Our target is the ASCH domain-containing protein from Staphylococcus auricularis.

Target sequence: MELQQLIGPTDSVILLSLQEPYFNKILSGEKHYEYRKRFKKHSTKALIYISKTQKQVVGMIQFGQPVIDRVDEIAAIAERDQPGHYDAIKSYLGEAKQGYAIPVEAVYLFELVTLAELKRQDPSFSVPQSYRGIQPSDPIWELVRHLEVKQRVISDDC

Starting minibinder: NPDTAEGYQKQNGGIEKTSLEVYLDMLRDIMELAEQLIALIIQLAIVIFISPGDKKKAKELIKLIKAFIKEIIKRSKNLIKGMIKDIINALQ

Structure prediction before any mutation:
């Protein structure tokens, strides 16, 4: 099964930087939400670039409709999902009027794509500091759309 | 330290997008869907005019066109609601 078969014609695709420990917690099923101060207000399919350590694209996360609420409500979601994380998320979100809890619906692992391969496909390629949109016209799409999906991990919603 | 506020700041928000940047990203996405919708409508016209016997292709295109219209409306509603909420918050 190729990556492009997982992406519908109206899907919003992004490239998202994530450090390995957070990705591993999502992959293992320990972490079911991603938290951001601001994000797109609909579901997305996120190609995950592992920053700092691996420096490569490793998979895709299907994100659902974000929960957008007051900071203390988002921190409460984090506490229920990962006990002990209330204060960390509340402090991260800080003085914002609202935050985003972005549910993880599925994770797909595929063939690894190194930073060097990305730059060969698109010499102007830069690692996103947070995330950015990917369009069908982007040169890196031709590189990733045919990648073989090696594993699917379905996140259990509770 | 991925389980700390500092960890989340580095991982989740090293450089945060502004509200304007998010709105422009969403608007760009809507415009891309609209361009594809126009292309689908043109393809449907070609099928009807050039291949009128191909009812299955026409039905497939109509289904896609409906899906694009629905998604454009949904995203436009979400964009407008977000902008209104930001304006209200700024006036308080």

Every structure and binding effect we discuss is a computer prediction, not a measurement.

We begin with Q36R, which is predicted to leave the binder holding the target more tightly. In the binder's second helix, Gln36 only grazes target Pro9. The longer arginine hydrogen-bonds to that proline's backbone, so reach seems to matter here. This variant becomes the reference, the best design so far, on which we build.

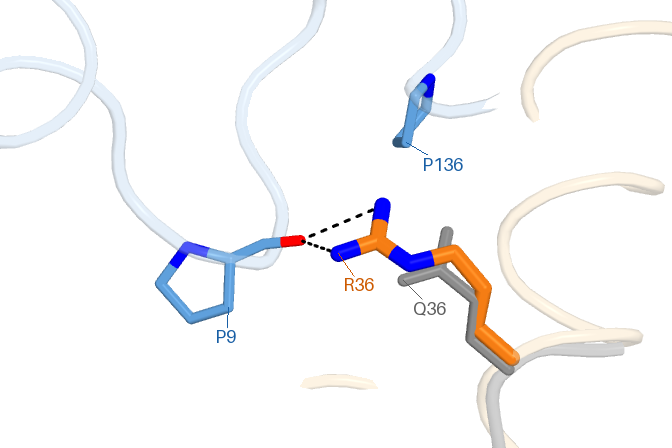
Q36R beside target Pro9 and Pro136, with the old side chain gray, the new one orange and target residues blue. Here and below, any dashes link polar atoms that lie close in one sampled model; the text counts only contacts that most of the models share.

Where A5Q/K17I/F68H is made, predicted affinity slips. Gln5 in the first helix and His68 in the third keep their predecessors' partners. In the loop after the first helix, Ile17 still touches target Tyr131 but cannot repeat lysine's hydrogen bond to its backbone. We cannot tell which substitution is responsible, and the reference stays.

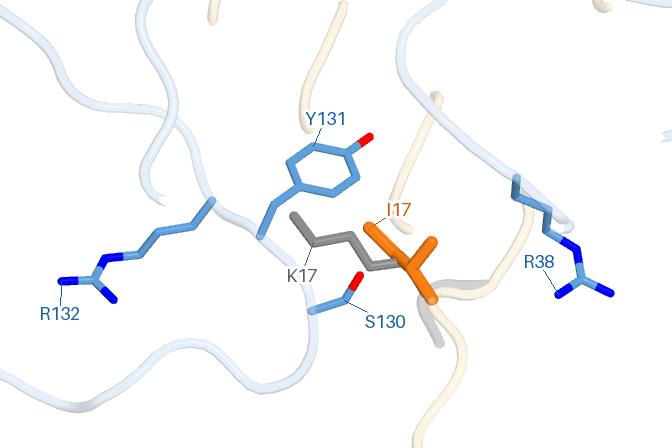
K17I with target Arg38, Ser130, Tyr131 and Arg132.

The variant A5R gives a predicted loss of affinity. Ala5 nestles against target Ser91 and Tyr92, whereas arginine finds no stable partner and the binder docks differently. A long, charged side chain may simply not fit here.

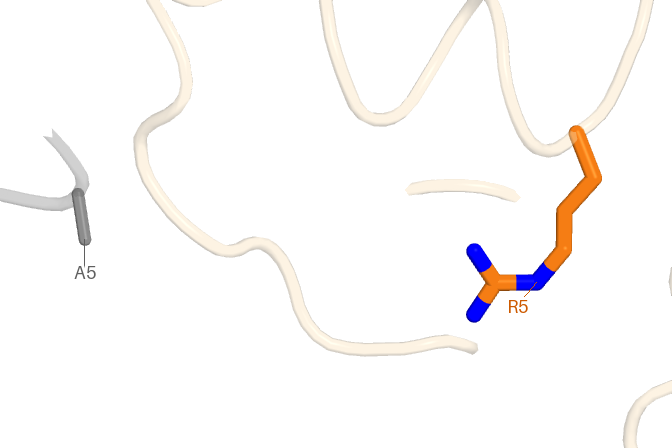
A5R, with the old binder laid onto the new pose and no target residue near enough to draw.

With D3M/G7D/M26E, the binder is predicted to bind more tightly. Near its N-terminus, Met3 trades a salt bridge with target Lys25 for packing against Tyr22, Lys25 and Lys31. In the first helix, Asp7 hydrogen-bonds to target Tyr22 by its side chain, where glycine used its backbone. In the second, Glu26 replaces methionine's packing with a salt bridge to target Lys40 and a hydrogen bond to His42, plausibly suiting this basic loop. All three enter the reference and share the credit.

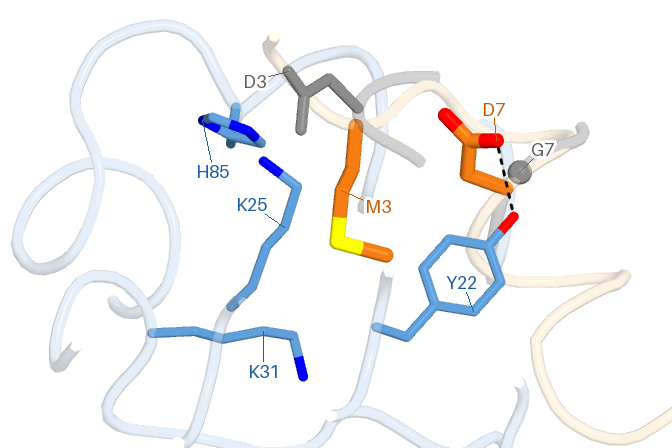
D3M and G7D with target Tyr22, Lys25, Lys31 and His85.

When we make I15Y/N89D, predicted affinity climbs. The binder's loop residue Ile15 only brushes target Gln129, while the larger tyrosine rests against it. Near the end of the third helix, Asp89 is as marginal a neighbor of target Lys97 as asparagine was, though its charge may help. We carry both forward.

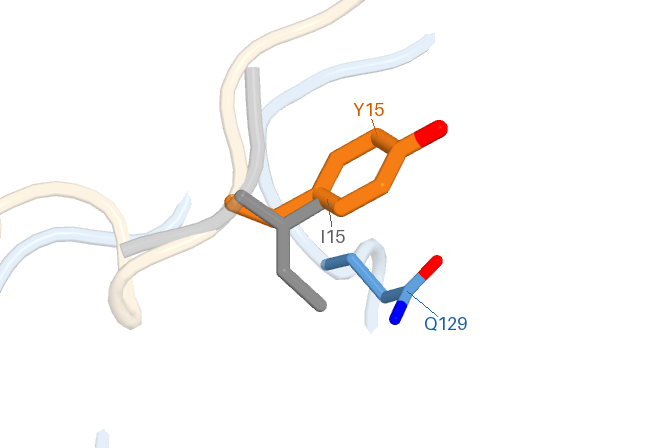
I15Y beside target Gln129.

For E16D/K17A/N78L, the prediction is roughly unchanged affinity. In the binder's loop, Asp16 gains a salt bridge to target Lys37 and keeps the hydrogen bond to Tyr92 but stops packing there, while Ala17 lets go of target Tyr131. In the third helix, Leu78 lies against target Lys41 and His42, where asparagine hardly reached Lys41. Gains and losses may cancel, and we keep the reference.

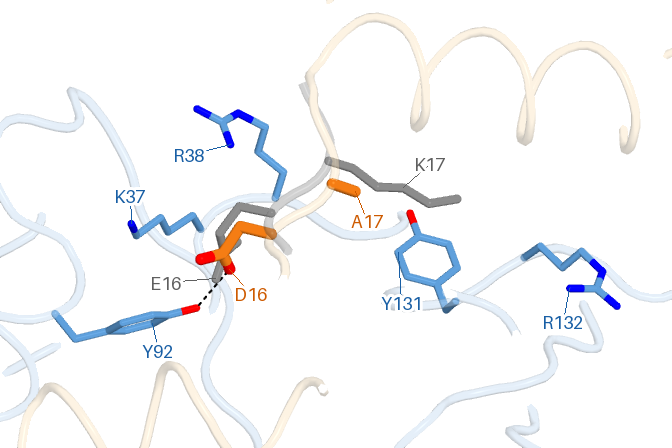
E16D and K17A with target Lys37, Arg38, Tyr92, Tyr131 and Arg132.

Q9K is expected to leave the binder holding on about as tightly. Glutamine and lysine both lean from the first helix onto target Tyr92, suggesting that their similar carbon stems provide the contact. The reference is unchanged.

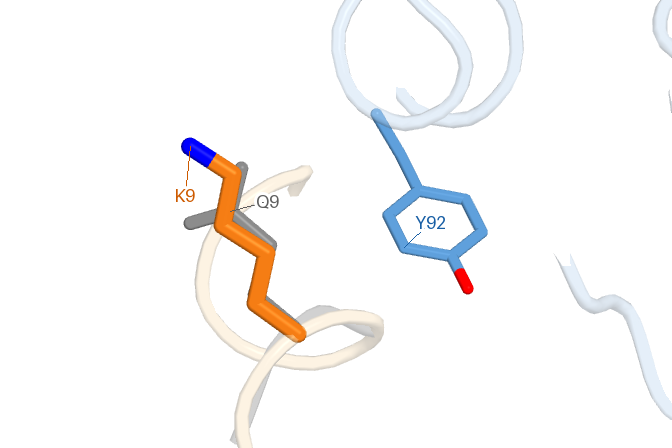
Q9K beside target Tyr92.

Where K17A/E32S/N78L is made, modelled affinity rises. Ala17 keeps its backbone hydrogen bond to target Arg38, Leu78 again meets target Lys41 and His42, and Ser32, in the second helix, touches target Gln135 as glutamate did. As in the earlier step with K17A and N78L, binder Asp25 engages target Lys40, Arg132 and the Gly133 backbone. That step only broke even, so keeping Glu16, introducing Ser32, or both presumably makes the difference. This is our new reference.

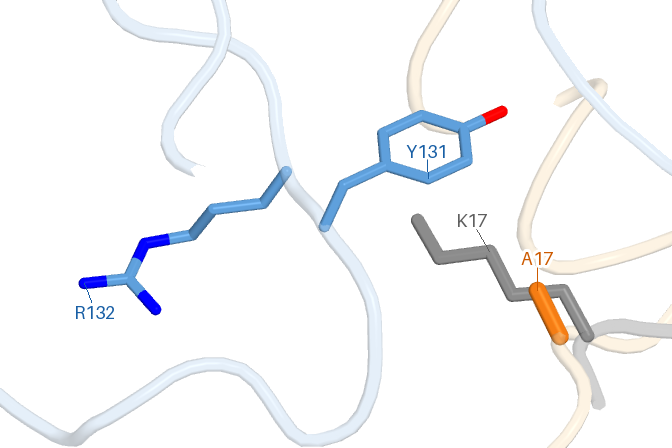
K17A with target Tyr131 and Arg132.

The variant Y8I/D29K brings a predicted drop in affinity. From the first helix, Tyr8 fits among target Tyr35, His85, Ala88, Ile89 and Tyr92, and the smaller isoleucine misses Tyr35 and His85. In the second helix, Lys29 finds the backbone of target Asp11 but forfeits aspartate's salt bridge to Lys40. Either a poorly filled pocket or the reversed charge could be the cause.

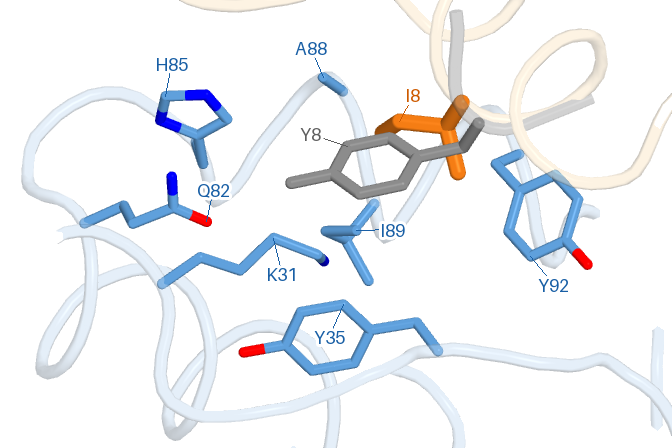
Y8I among target residues including Tyr35, His85, Ala88, Ile89 and Tyr92.

D25W/S32N/L33Y, all in the second helix, is predicted to leave the binder binding far less tightly. Trp25 touches target Tyr131 but abandons aspartate's salt bridge to Lys40 and hydrogen bond to the Gly133 backbone. Asn32 stays against target Gln135, and Tyr33 swaps packing against target Thr10 for hydrogen bonds to the Thr10 and Asp11 backbone. Losing Asp25 is a plausible cause, though it is not tested alone.

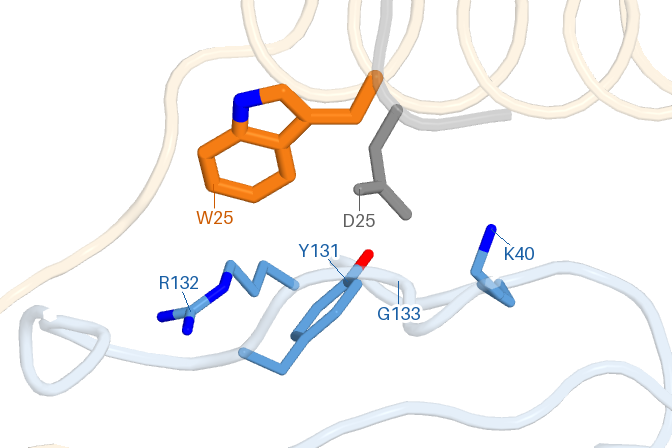
D25W with target Lys40, Tyr131, Arg132 and Gly133.

With Y8F/Q11N/R36K, predicted affinity falls. Phe8 keeps tyrosine's pocket contacts. Further along the first helix, the shorter Asn11 retains target Tyr22 and Glu34 but loses Leu18 and a backbone hydrogen bond with Gln19. Lys36 touches target Pro136 without arginine's bond to Pro9. Even conservative substitutions, it seems, can shed useful contacts.

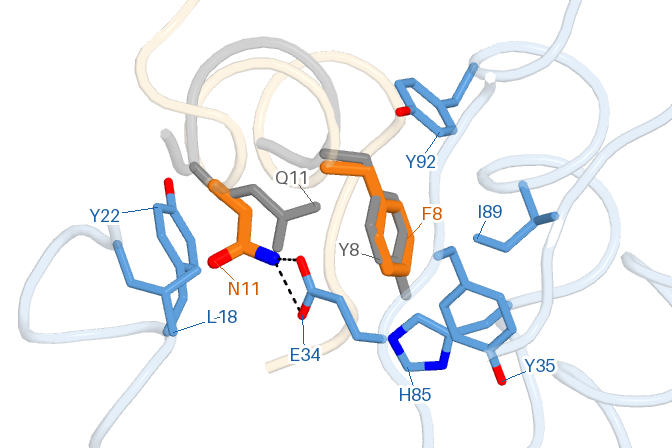
Y8F and Q11N with target residues including Leu18, Tyr22, Glu34, Tyr35 and Tyr92.

The variant F68L yields a predicted affinity loss. From the third helix, Phe68 covers target Pro9 and Thr10. Leucine reaches only Thr10, and binder Leu33 loses its own contact there. The broad phenyl ring apparently covers this patch better.

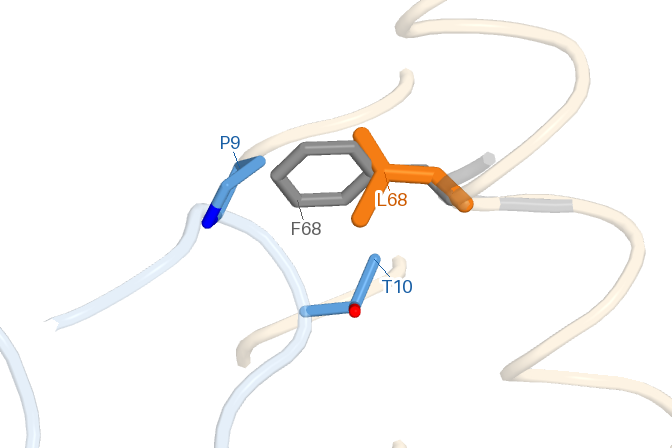
F68L with target Pro9 and Thr10.

After E16F/A67N, the binder is predicted to bind less tightly. Phe16 stays against target Lys37 but loses glutamate's packing and hydrogen bond with Tyr92. Position 67, in the third helix, scarcely meets target Thr10 either way. The contacts point toward position 16, although an effect of asparagine on the helix is possible.

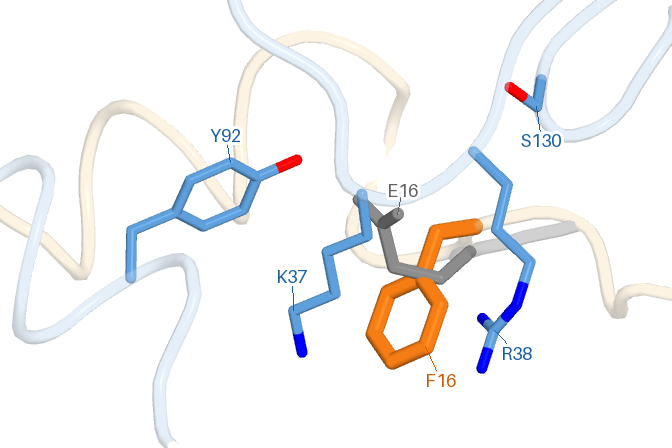
E16F with target Lys37, Arg38, Tyr92 and Ser130.

Where A5L/D25L/L78F is made, predicted affinity drops sharply. Leu5 and Phe78 keep the same target neighbors as before. Leu25 rests against target Tyr131 and Arg132 but cannot bond to Lys40 or Gly133. Both steps that remove Asp25 thus fare very poorly, which suggests its carboxylate matters, though bulk at position 5 may also contribute.

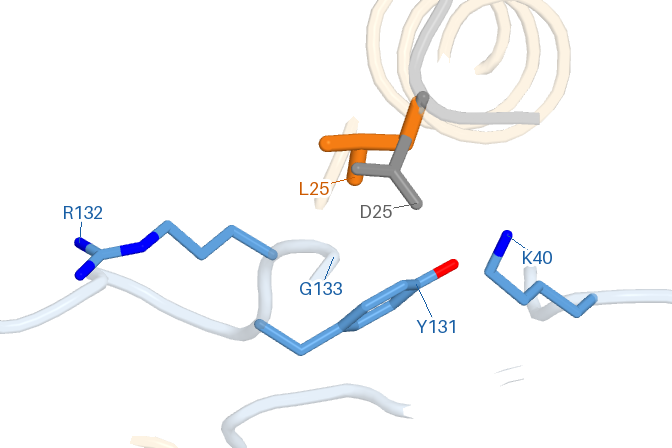
D25L with target Lys40, Tyr131, Arg132 and Gly133.

Q9M/Q11D comes out at about parity in predicted affinity. Met9 is another long side chain that lies against target Tyr92. Asp11 gives up target Leu18 and Gln19 and sits near Glu34, a like charge, but a new salt bridge to Lys31 may compensate. The reference stands.

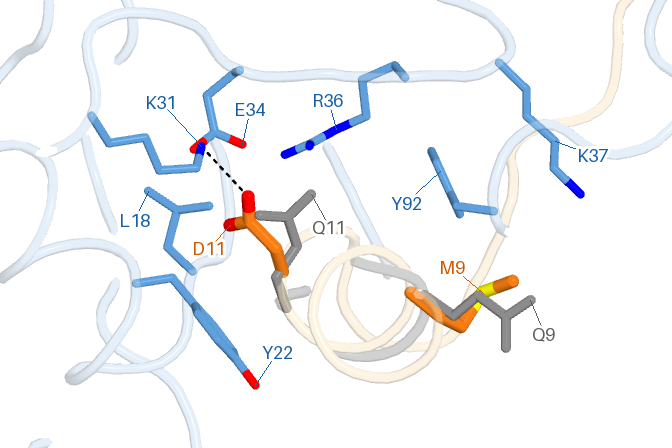
Q11D and Q9M with target residues including Leu18, Tyr22, Lys31, Glu34 and Tyr92.

Y15Q/G82R/D89N is expected to loosen the binder's hold. Gln15 adds a hydrogen bond to target Gln129, and Asn89 still touches target Lys97, now without a charge. In the third helix, Gly82 hardly meets the target, while arginine hydrogen-bonds to target Tyr100 and the Phe39 backbone but brings positive charge beside Lys41. Poorer charge matching may outweigh the new bonds.

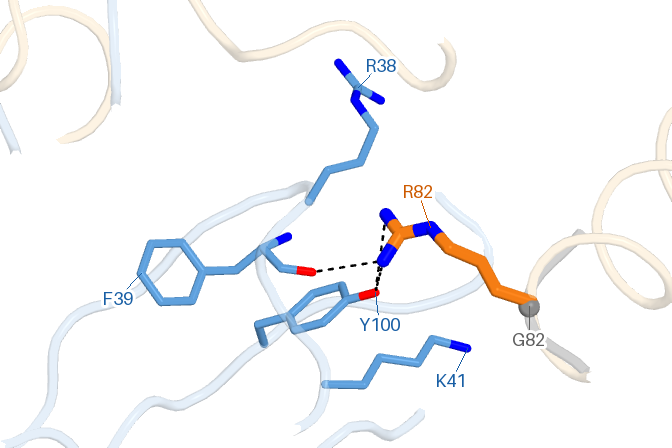
G82R with target Arg38, Phe39, Lys41 and Tyr100.

Where K10S/Q11F/L64I is made, computed affinity slips. Ser10, in the first helix, preserves the backbone hydrogen bond to target Gln19. Phe11 lies against target Leu18 and Arg36 but loses Tyr22 and the hydrogen bonds with Gln19 and Glu34. In the third helix, Ile64 loses leucine's contact with target Pro9. Either set of losses could account for the result.

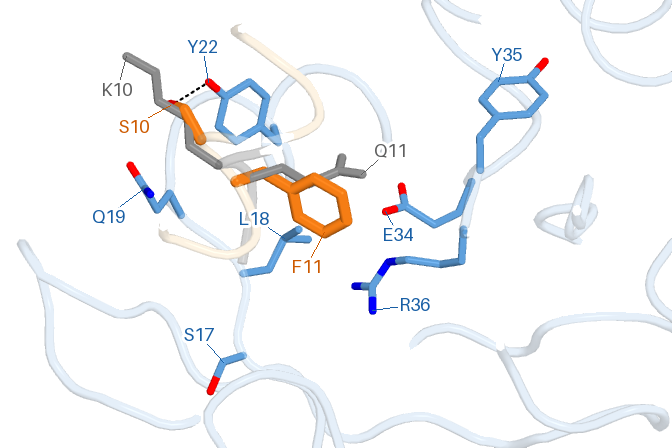
Q11F and K10S with target residues including Leu18, Gln19, Tyr22, Glu34 and Arg36.

The variant N1S/Y15N has about the same predicted affinity as the reference. At the binder's N-terminus, the hydrogen bond to target Lys25 comes from the backbone, so serine keeps it. Asn15 touches target Gln129 as tyrosine did, suggesting that a ring is not essential there. We leave both aside.

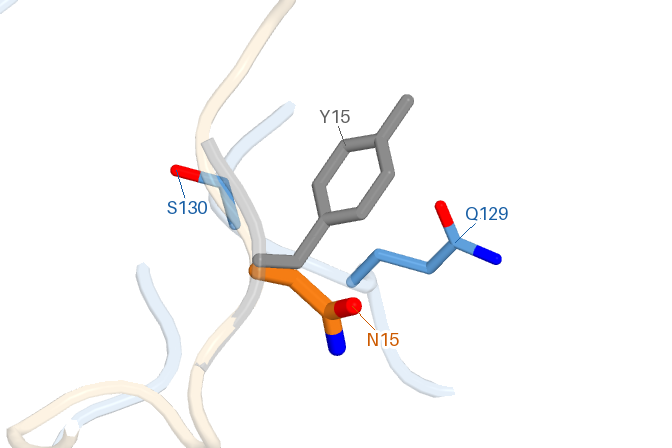
Y15N with target Gln129 and Ser130.

The best design overall is therefore the reference, which carries D3M/G7D/I15Y/K17A/M26E/E32S/Q36R/N78L/N89D. It is predicted to bind far better than the starting design, and its interface is modelled with confidence.

Final sequence: NPMTAEDYQKQNGGYEATSLEVYLDELRDIMSLAERLIALIIQLAIVIFISPGDKKKAKELIKLIKAFIKEIIKRSKLLIKGMIKDIIDALQ

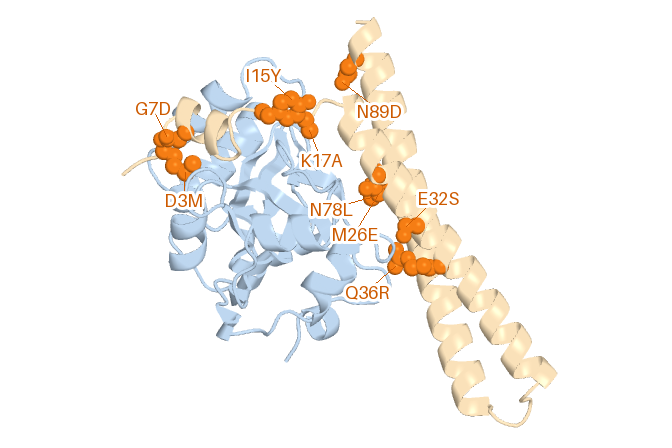
The final complex, with the target pale blue, the binder pale orange and side chains that differ from the start as orange spheres.

So what does this target want from a binder? The predictions favor acidic side chains at binder positions 25, 26 and 29, around target Lys40, although that evidence comes from combined substitutions. Single substitutions speak more directly: at the target's Pro9 and Thr10 patch, they favor arginine over glutamine at binder position 36 and phenylalanine over leucine at 68.

Around target Tyr22 and Tyr92, the favored binder has a small residue at 5, an aromatic ring at 8, and hydrogen-bonding side chains such as Asp7, Gln11 and Glu16. Met3 and Leu78 add nonpolar packing, and alanine suffices for the backbone contact at 17. Binder positions 1, 9 and 15 appear to tolerate some variety.

The predictions argue against arginine at binder position 5, hydrophobic replacements for Asp25, phenylalanine at 11 or 16, and added positive charge facing the target's Lys40 and Lys41.